The target is a HAD domain-containing protein from Stenotrophomonas, possibly a single domain of it, and the binder is a nanobody. Every structure and binding outcome here comes from a computational prediction, with nothing measured in the laboratory.

Target sequence: MLSKLAGLLRAIGLTAPQSNATAPDVEQSPWREPRPGAVVVFVDVDGVLHRAENGSLEFAPVLTRVLLACPHADVVFSTNWRINASPEYLVNLLPPEVQDRVAGVTGVVEGQRFERELECMDYAERHGVLQFVAVDDNATLFLPGCHFLFRADRYDGLNDEAGARLSTWINFL

Starting nanobody: QVQLVESGGGLVQAGGSLRLSCAASGSDETIYITGWYRQAPGKQRELVAAIDNLGKIKYADSVKGRFTLSRDNAKNTVYLQMNSLKPEDTAVYYCNVLSSDEYWGQGTQVTVSS

Backbone model:
Amino acid sequence: MLSKLAGLLRAIGLTAPQSNATAPDVEQSPWREPRPGAVVVFVDVDGVLHRAENGSLEFAPVLTRVLLACPHADVVFSTNWRINASPEYLVNLLPPEVQDRVAGVTGVVEGQRFERELECMDYAERHGVLQFVAVDDNATLFLPGCHFLFRADRYDGLNDEAGARLSTWINFL
Amino acid sequence: QVQLVESGGGLVQAGGSLRLSCAASGSDETIYITGWYRQAPGKQRELVAAIDNLGKIKYADSVKGRFTLSRDNAKNTVYLQMNSLKPEDTAVYYCNVLSSDEYWGQGTQVTVSS
Repeated sequence: MLSKLAGLLRAIGLTAPQSNATAPDVEQSPWREPRPGAVVVFVDVDGVLHRAENGSLEFAPVLTRVLLACPHADVVFSTNWRINASPEYLVNLLPPEVQDRVAGVTGVVEGQRFERELECMDYAERHGVLQFVAVDDNATLFLPGCHFLFRADRYDGLNDEAGARLSTWINFL
Repeated sequence: QVQLVESGGGLVQAGGSLRLSCAASGSDETIYITGWYRQAPGKQRELVAAIDNLGKIKYADSVKGRFTLSRDNAKNTVYLQMNSLKPEDTAVYYCNVLSSDEYWGQGTQVTVSS
């Protein structure tokens, strides 16, 4: 994992920056570790759980169905919402039957090209996550050809058809 | 849009071999999984073998040791080498590509006579 992050930074002409987010103390973190062997699904909100930035969360039920179809999947929020939203608020984006599937949020890497890819890879390295996908509508935040990006259409979001394809991919992992 | 061209099916005696090919063209989409499914009459479509974009390969238990999936990235083509064929391998074999969309080939018949 470290070699991939370092390689990405060299490809875009940067040294490895420090994250602007403080990693939470394990003992005092409001978050738990992903379950052992889980596939981690990094989830953006805008353009994924609803259309663009409309706030409706109309596709949260689709993510719920993905989690029910993929029992070894855990959610980590990669959304900009993680900066100002409480952990309780983010967990409550999902209904109670899958709230225990939310394992955390990514740290922040500001001012870098491909910053979302870096944030996801940093989380995976710090938490020993071997299998992961990222669901995001903004491909410019990832290196072209990023192998773990599931690109949602910003205006169609994680609709039922996209959710079915995502479930297929997660279950392959 | 991805287009899939399948080839290599046919009739073969039990114990024989066939090689299926699936060539993908027409898009720069990131492909997550490419593979082969099969469907025998009256049965559900089942995964035979698939490869992801990191080279991880999965096989159905019923074909492990007999079938080999390989990929030629330069030609954007996957191959399914089917050895030691049995009558129960008789089915229509479909190439499948999963990206942000999903694409299926038209299918190629494999018939294994006893």

Numbering runs sequentially along each chain rather than following an antibody scheme. The nanobody ends at 114, so any higher number belongs to the target.

The starting design sits against a target helix carrying R165, T168, W169 and F172, and a neighbouring loop and strand. In CDR1, Y32 and I33 rest on the target's aromatic rings. CDR2 gathers around F172 and reaches H147, while CDR3 lies along R165, T168 and W169. Each design is built on the baseline, the best design so far, and compared with it.

## Design 1

Is the variant with K58→L and S100→A predicted to retain less affinity than the baseline?

Result: Yes, it retains less. In the baseline, K58 in CDR2 packs against F172 and hydrogen-bonds to its backbone, a bond leucine's side chain cannot make. S100 in CDR3 bonds to R165 through its own backbone. The variant's pose is uncertain, and neither substitution can be blamed alone.

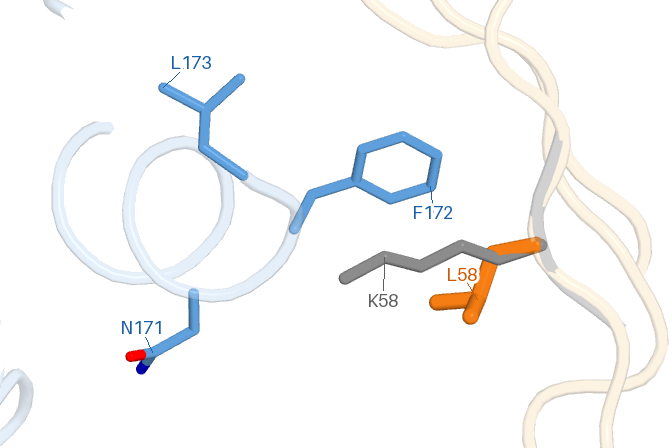
K58→L near N171, F172 and L173, with the variant laid onto the baseline pose; in close-ups the old side chain is gray, the new one orange and target residues blue. Dashes in these pictures mark polar contacts in a single prediction; the text counts only contacts that most of the models share.

## Design 2

In the model, does K56→S tighten or loosen the complex?

Result: It loosens the modelled complex. K56 in CDR2 hydrogen-bonds to the backbone of L173, the target's last residue. Serine is probably too short to reach it, though the variant has no reliable pose to check.

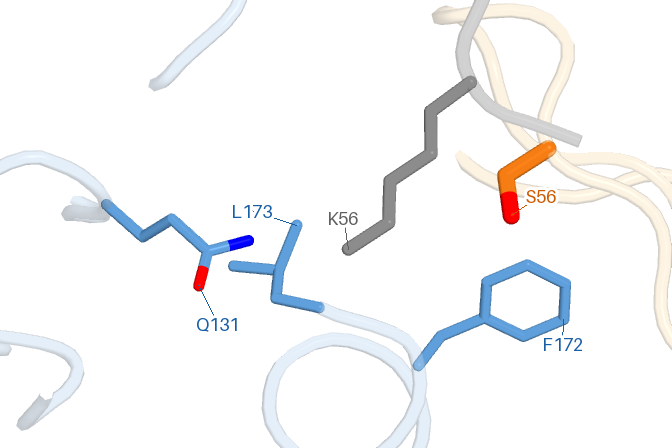
K56→S with target residues Q131, F172 and L173.

## Design 3

Does E102→R improve complementarity at the interface?

Result: No, predicted binding worsens. E102 in CDR3 lies against the positively charged R165. The variant cannot be placed with confidence, but repulsion between the arginines is a plausible cause.

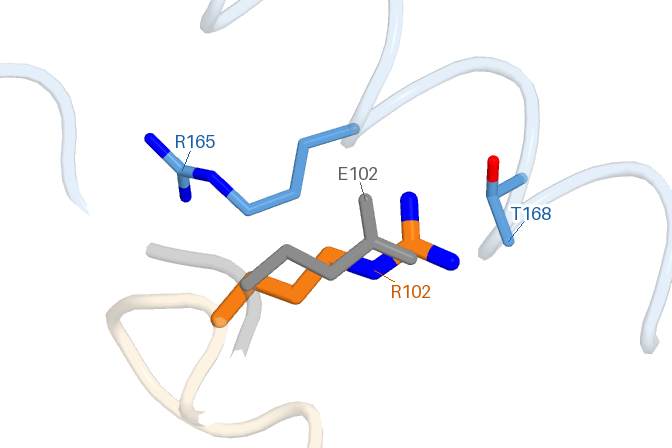
E102→R beside target residues R165 and T168.

## Design 4

Do L98→F and S100→A leave binding unchanged?

Result: No, computed binding goes down. L98 in CDR3 nestles against R165, T168 and W169, where a rigid ring may fit poorly. The new pose is unclear, and S100 also loses its hydroxyl, so the cause stays open.

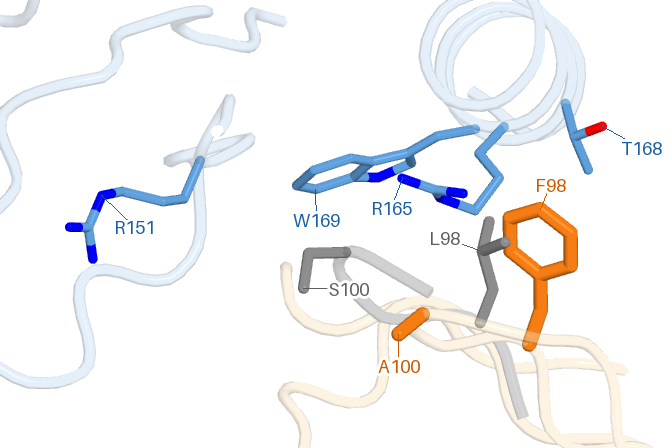
L98→F and S100→A with target residues R151, R165, T168 and W169.

## Design 5

Rank D101→N against the baseline: which is expected to bind more strongly?

Result: The variant appears stronger and becomes the baseline. D101 in CDR3 forms a salt bridge with R165, whereas the neutral asparagine only grazes it. The contacts do not explain the gain, although exposed salt bridges often contribute little because both charges must shed water.

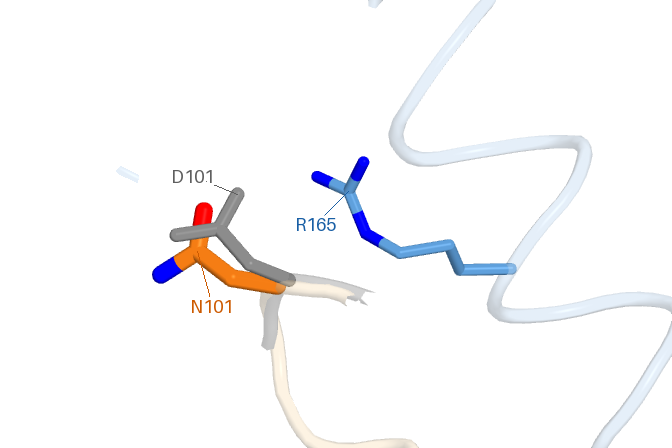
D101→N beside target residue R165.

## Design 6

Does the I33→M variant retain less predicted affinity than the baseline?

Result: Yes, it holds less. I33 in CDR1 packs against W169 and F172. Methionine is also hydrophobic, but its flexible, unbranched chain may fill that space less snugly. Its placement remains unresolved.

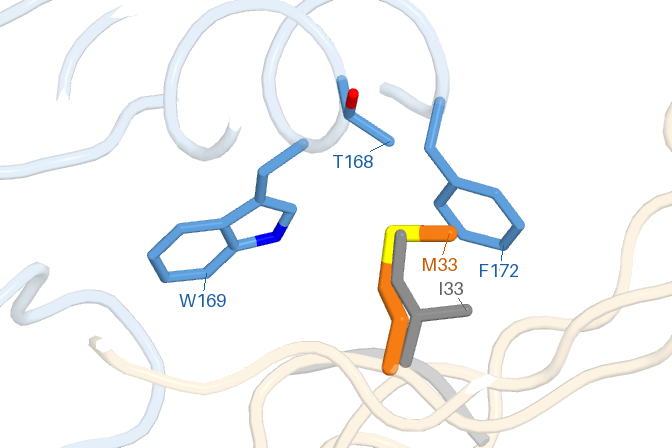
I33→M with target residues T168, W169 and F172.

## Design 7

In the model, do Y32→N and L98→K tighten or loosen the complex?

Result: They loosen the modelled complex greatly. In this baseline, Y32 packs against L149, F150 and W169 and hydrogen-bonds to the backbone of L149 and R151, while L98 meets the helix. No dependable pose emerges. Both substitutions put polar groups on a largely hydrophobic patch, and lysine adds positive charge near R165, so either could be responsible.

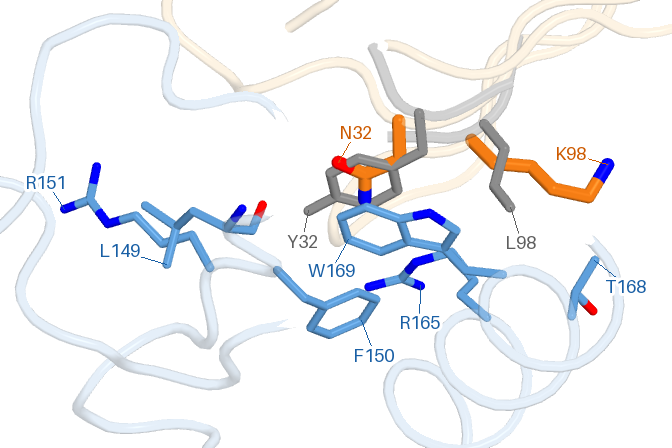
Y32→N and L98→K with target residues L149, F150, R151, R165, T168 and W169.

## Design 8

Do T30→I and S100→R improve complementarity with the target?

Result: No, predicted binding worsens sharply. T30 in CDR1 only brushes G145 and C146, while the backbone of S100 bonds to R165. A bulky positive residue near R151 and R165 is a reasonable suspect, but the pose is uncertain and the two effects cannot be separated.

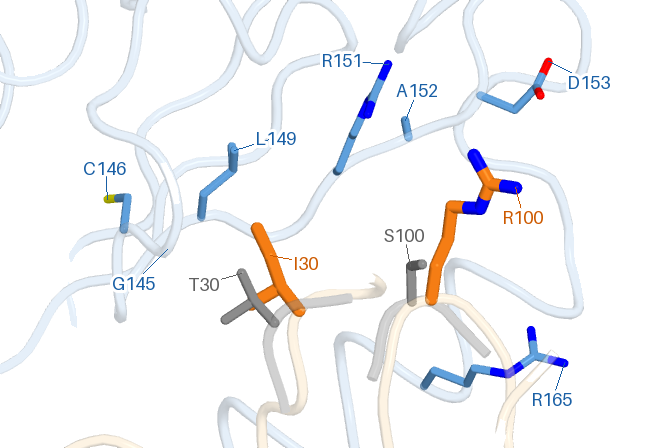
T30→I and S100→R with target residues G145, C146, R151 and R165.

## Design 9

Does Y32→F leave binding unchanged?

Result: No, predicted binding rises substantially, and this becomes the baseline. Removing the hydroxyl gives up the hydrogen bonds to the backbone of L149 and R151, but the ring still packs against L149, F150 and W169. S100 gains a bond to the R151 backbone, while N53 stops packing against H147. The site seems to prefer a plain hydrophobic ring, perhaps with S100 better placed to satisfy the strand.

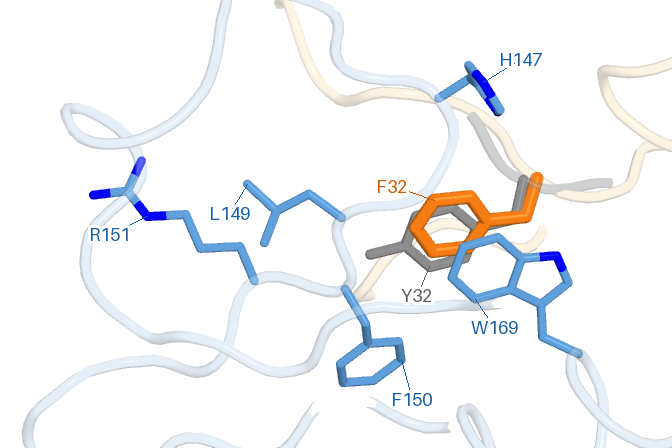
Y32→F among target residues L149, F150, R151 and W169.

## Design 10

Rank N53→Q against the baseline: which binds more strongly in the model?

Result: The variant is predicted to be stronger and is carried forward. Both amides at this CDR2 position hydrogen-bond to the H147 backbone, and F32 loses its packing against L149. Glutamine's extra length may ease the bond's geometry, but the contacts show no clear reason for the gain.

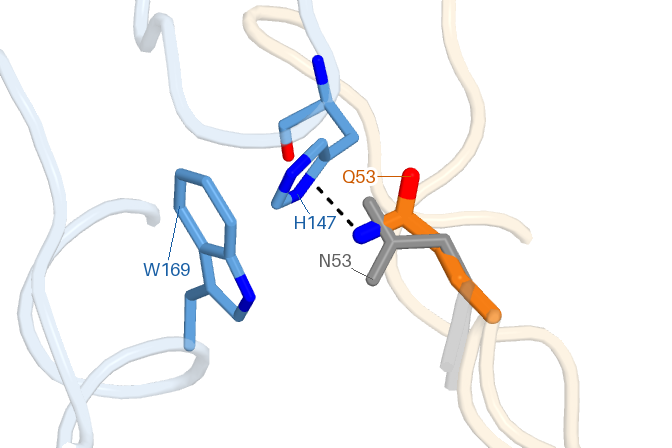
N53→Q with target residues H147 and W169.

## Design 11

Is the F32→H variant expected to retain less affinity than the baseline?

Result: Yes, much less. Histidine keeps the W169 contact and bonds to the L149 backbone, but no longer packs against F150. Q53 also loses its bond to H147, which L54 now leans on. A smaller, polar ring apparently suits this hydrophobic patch poorly, even with a new hydrogen bond.

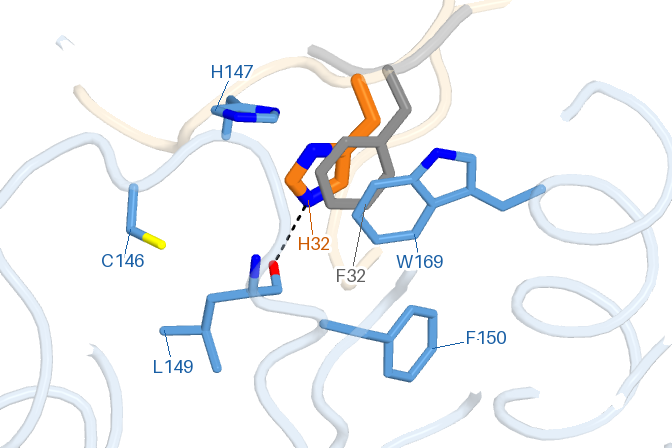
F32→H with target residues H147, L149, F150 and W169.

## Design 12

In the model, do I51→L and N101→T tighten or loosen the complex?

Result: They loosen the modelled complex. Before and after, position 51 in CDR2 hardly reaches F172 and position 101 hardly reaches R165. These contacts explain neither the loss nor which substitution causes it.

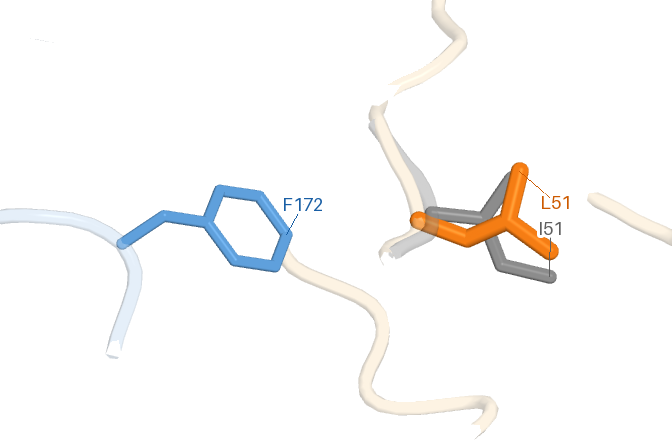
I51→L near target residue F172.

## Design 13

Does F32→W improve complementarity at the interface?

Result: No, computed binding is far worse. Tryptophan packs against F150 and W169 as phenylalanine does, but S100 loses both its hydrogen bond and its packing with R151. The larger ring may crowd CDR3 away from the strand.

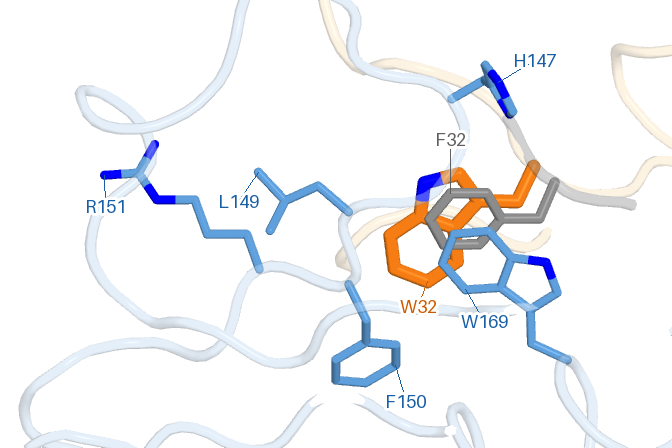
F32→W among target residues F150, R151 and W169.

## Design 14

Does T30→Y leave binding unchanged?

Result: No, predicted binding drops. Threonine skims G145, C146 and H147, whereas tyrosine packs against H147. Q53 loses its bond to the H147 backbone, suggesting that the new contact displaces a more useful one.

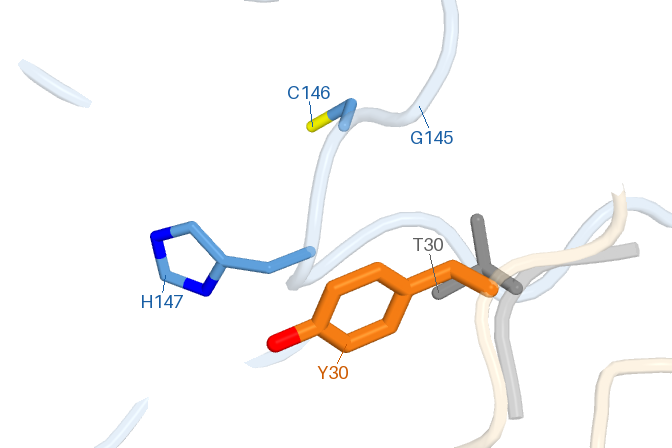
T30→Y beside target residues G145, C146 and H147.

## Design 15

Rank the variant with T30→V and S99→T against the baseline: which is expected to bind more strongly?

Result: The variant appears stronger and takes over as the baseline. Valine, similar to threonine in shape but nonpolar, turns a glancing contact with the target loop into packing against G145. Position 99 in CDR3 stays at the fringe of F150. The clearer change is at position 30, but neither substitution is tested alone.

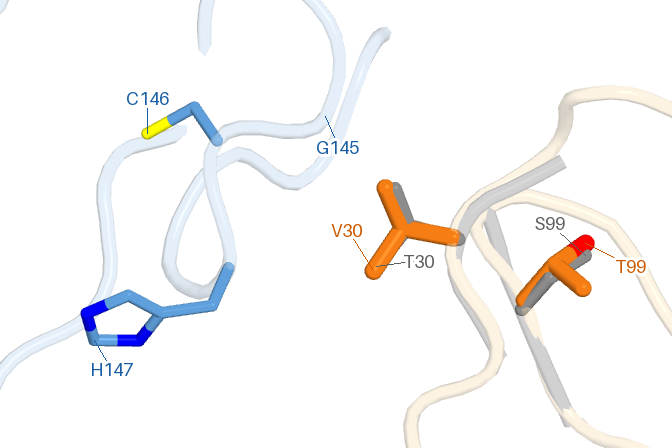
T30→V and S99→T with target residues G145, C146 and H147.

## Design 16

Does the D52→Y variant retain less predicted affinity than the baseline?

Result: Yes, far less. D52 in CDR2 lies against F172, which I33, A50 and K58 also surround. There may be no room for a large ring, although the variant's pose is too uncertain to show this.

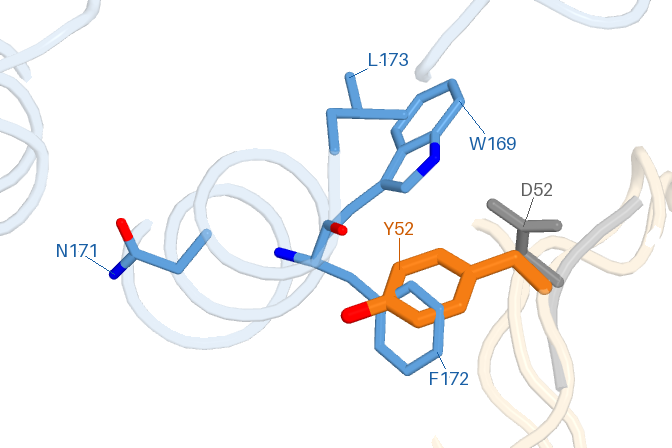
D52→Y laid onto the baseline pose, with target residues W169, N171, F172 and L173.

## Design 17

In the model, do A50→W and D52→M tighten or loosen the complex?

Result: They loosen the modelled complex markedly. A50 and D52, both in CDR2, pack against F172 with short side chains. Enlarging both plausibly fills the hollow that receives this ring, but no trustworthy pose results and their shares of the loss are unknown.

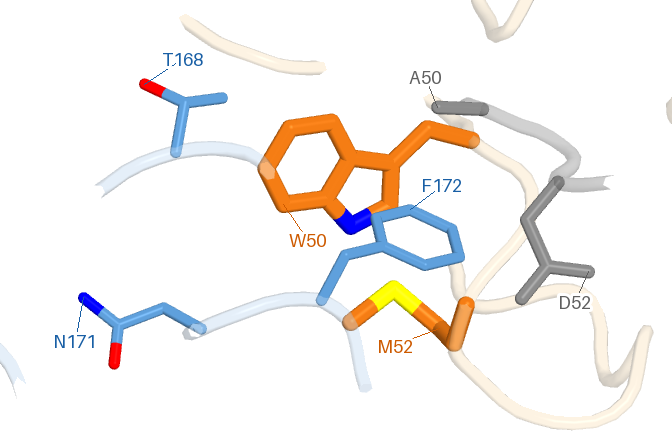
A50→W and D52→M laid onto the baseline pose, with target residues T168, N171 and F172.

## Design 18

Does F32→M improve complementarity with the target?

Result: No, predicted binding falls steeply. In this baseline F32 packs against L149, F150 and W169, while methionine keeps only W169. Hydrophobicity alone seems insufficient without a flat ring to span the patch.

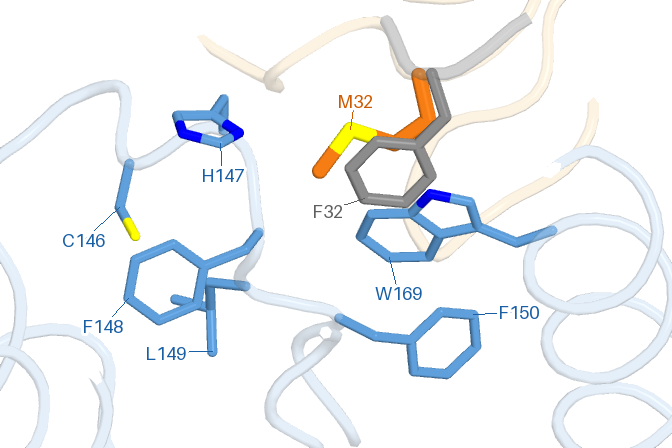
F32→M with target residues L149, F150 and W169.

## The final design

Design 15 is the best overall, carrying T30→V, Y32→F, N53→Q, S99→T and D101→N. Its modelled interface is confident, and it is predicted to bind far better than the starting nanobody.

Final nanobody: QVQLVESGGGLVQAGGSLRLSCAASGSDEVIFITGWYRQAPGKQRELVAAIDQLGKIKYADSVKGRFTLSRDNAKNTVYLQMNSLKPEDTAVYYCNVLTSNEYWGQGTQVTVSS

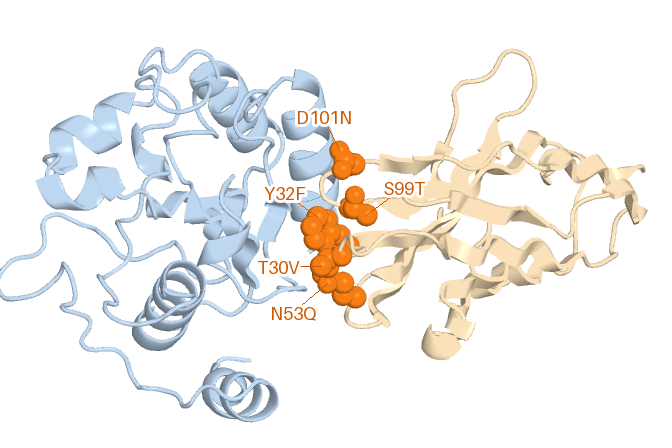
The whole final complex, with the target pale blue, the binder pale orange and side chains that differ from the start as orange spheres.

## What this target wants

The predictions favor a hydrophobic centre over the target's F150, W169 and F172. At binder position 32, phenylalanine does better than tyrosine, histidine, tryptophan or methionine. Isoleucine beats methionine at 33, and leucine is worth keeping at 98, though its replacements are tested only in pairs.

Around the target's F172, they favor short side chains at 50 and 52, and lysines at 56 and 58 that reach the backbone at the helix end. Of these, only 52 and 56 are changed alone. Along the target's loop and strand, the preferred design has a compact valine at 30, with glutamine at 53 and serine at 100 bonding to the backbone of H147 and R151. Near R165, asparagine is favored over aspartate at 101, and glutamate over arginine at 102.

The predictions argue against bulk around F172, large rings at 30, new positive charge near R165, and substitutions that cost the bonds from Q53 or S100. An added hydrogen bond or salt bridge is no guarantee of better predicted binding, since the fit of neighbouring residues can matter more.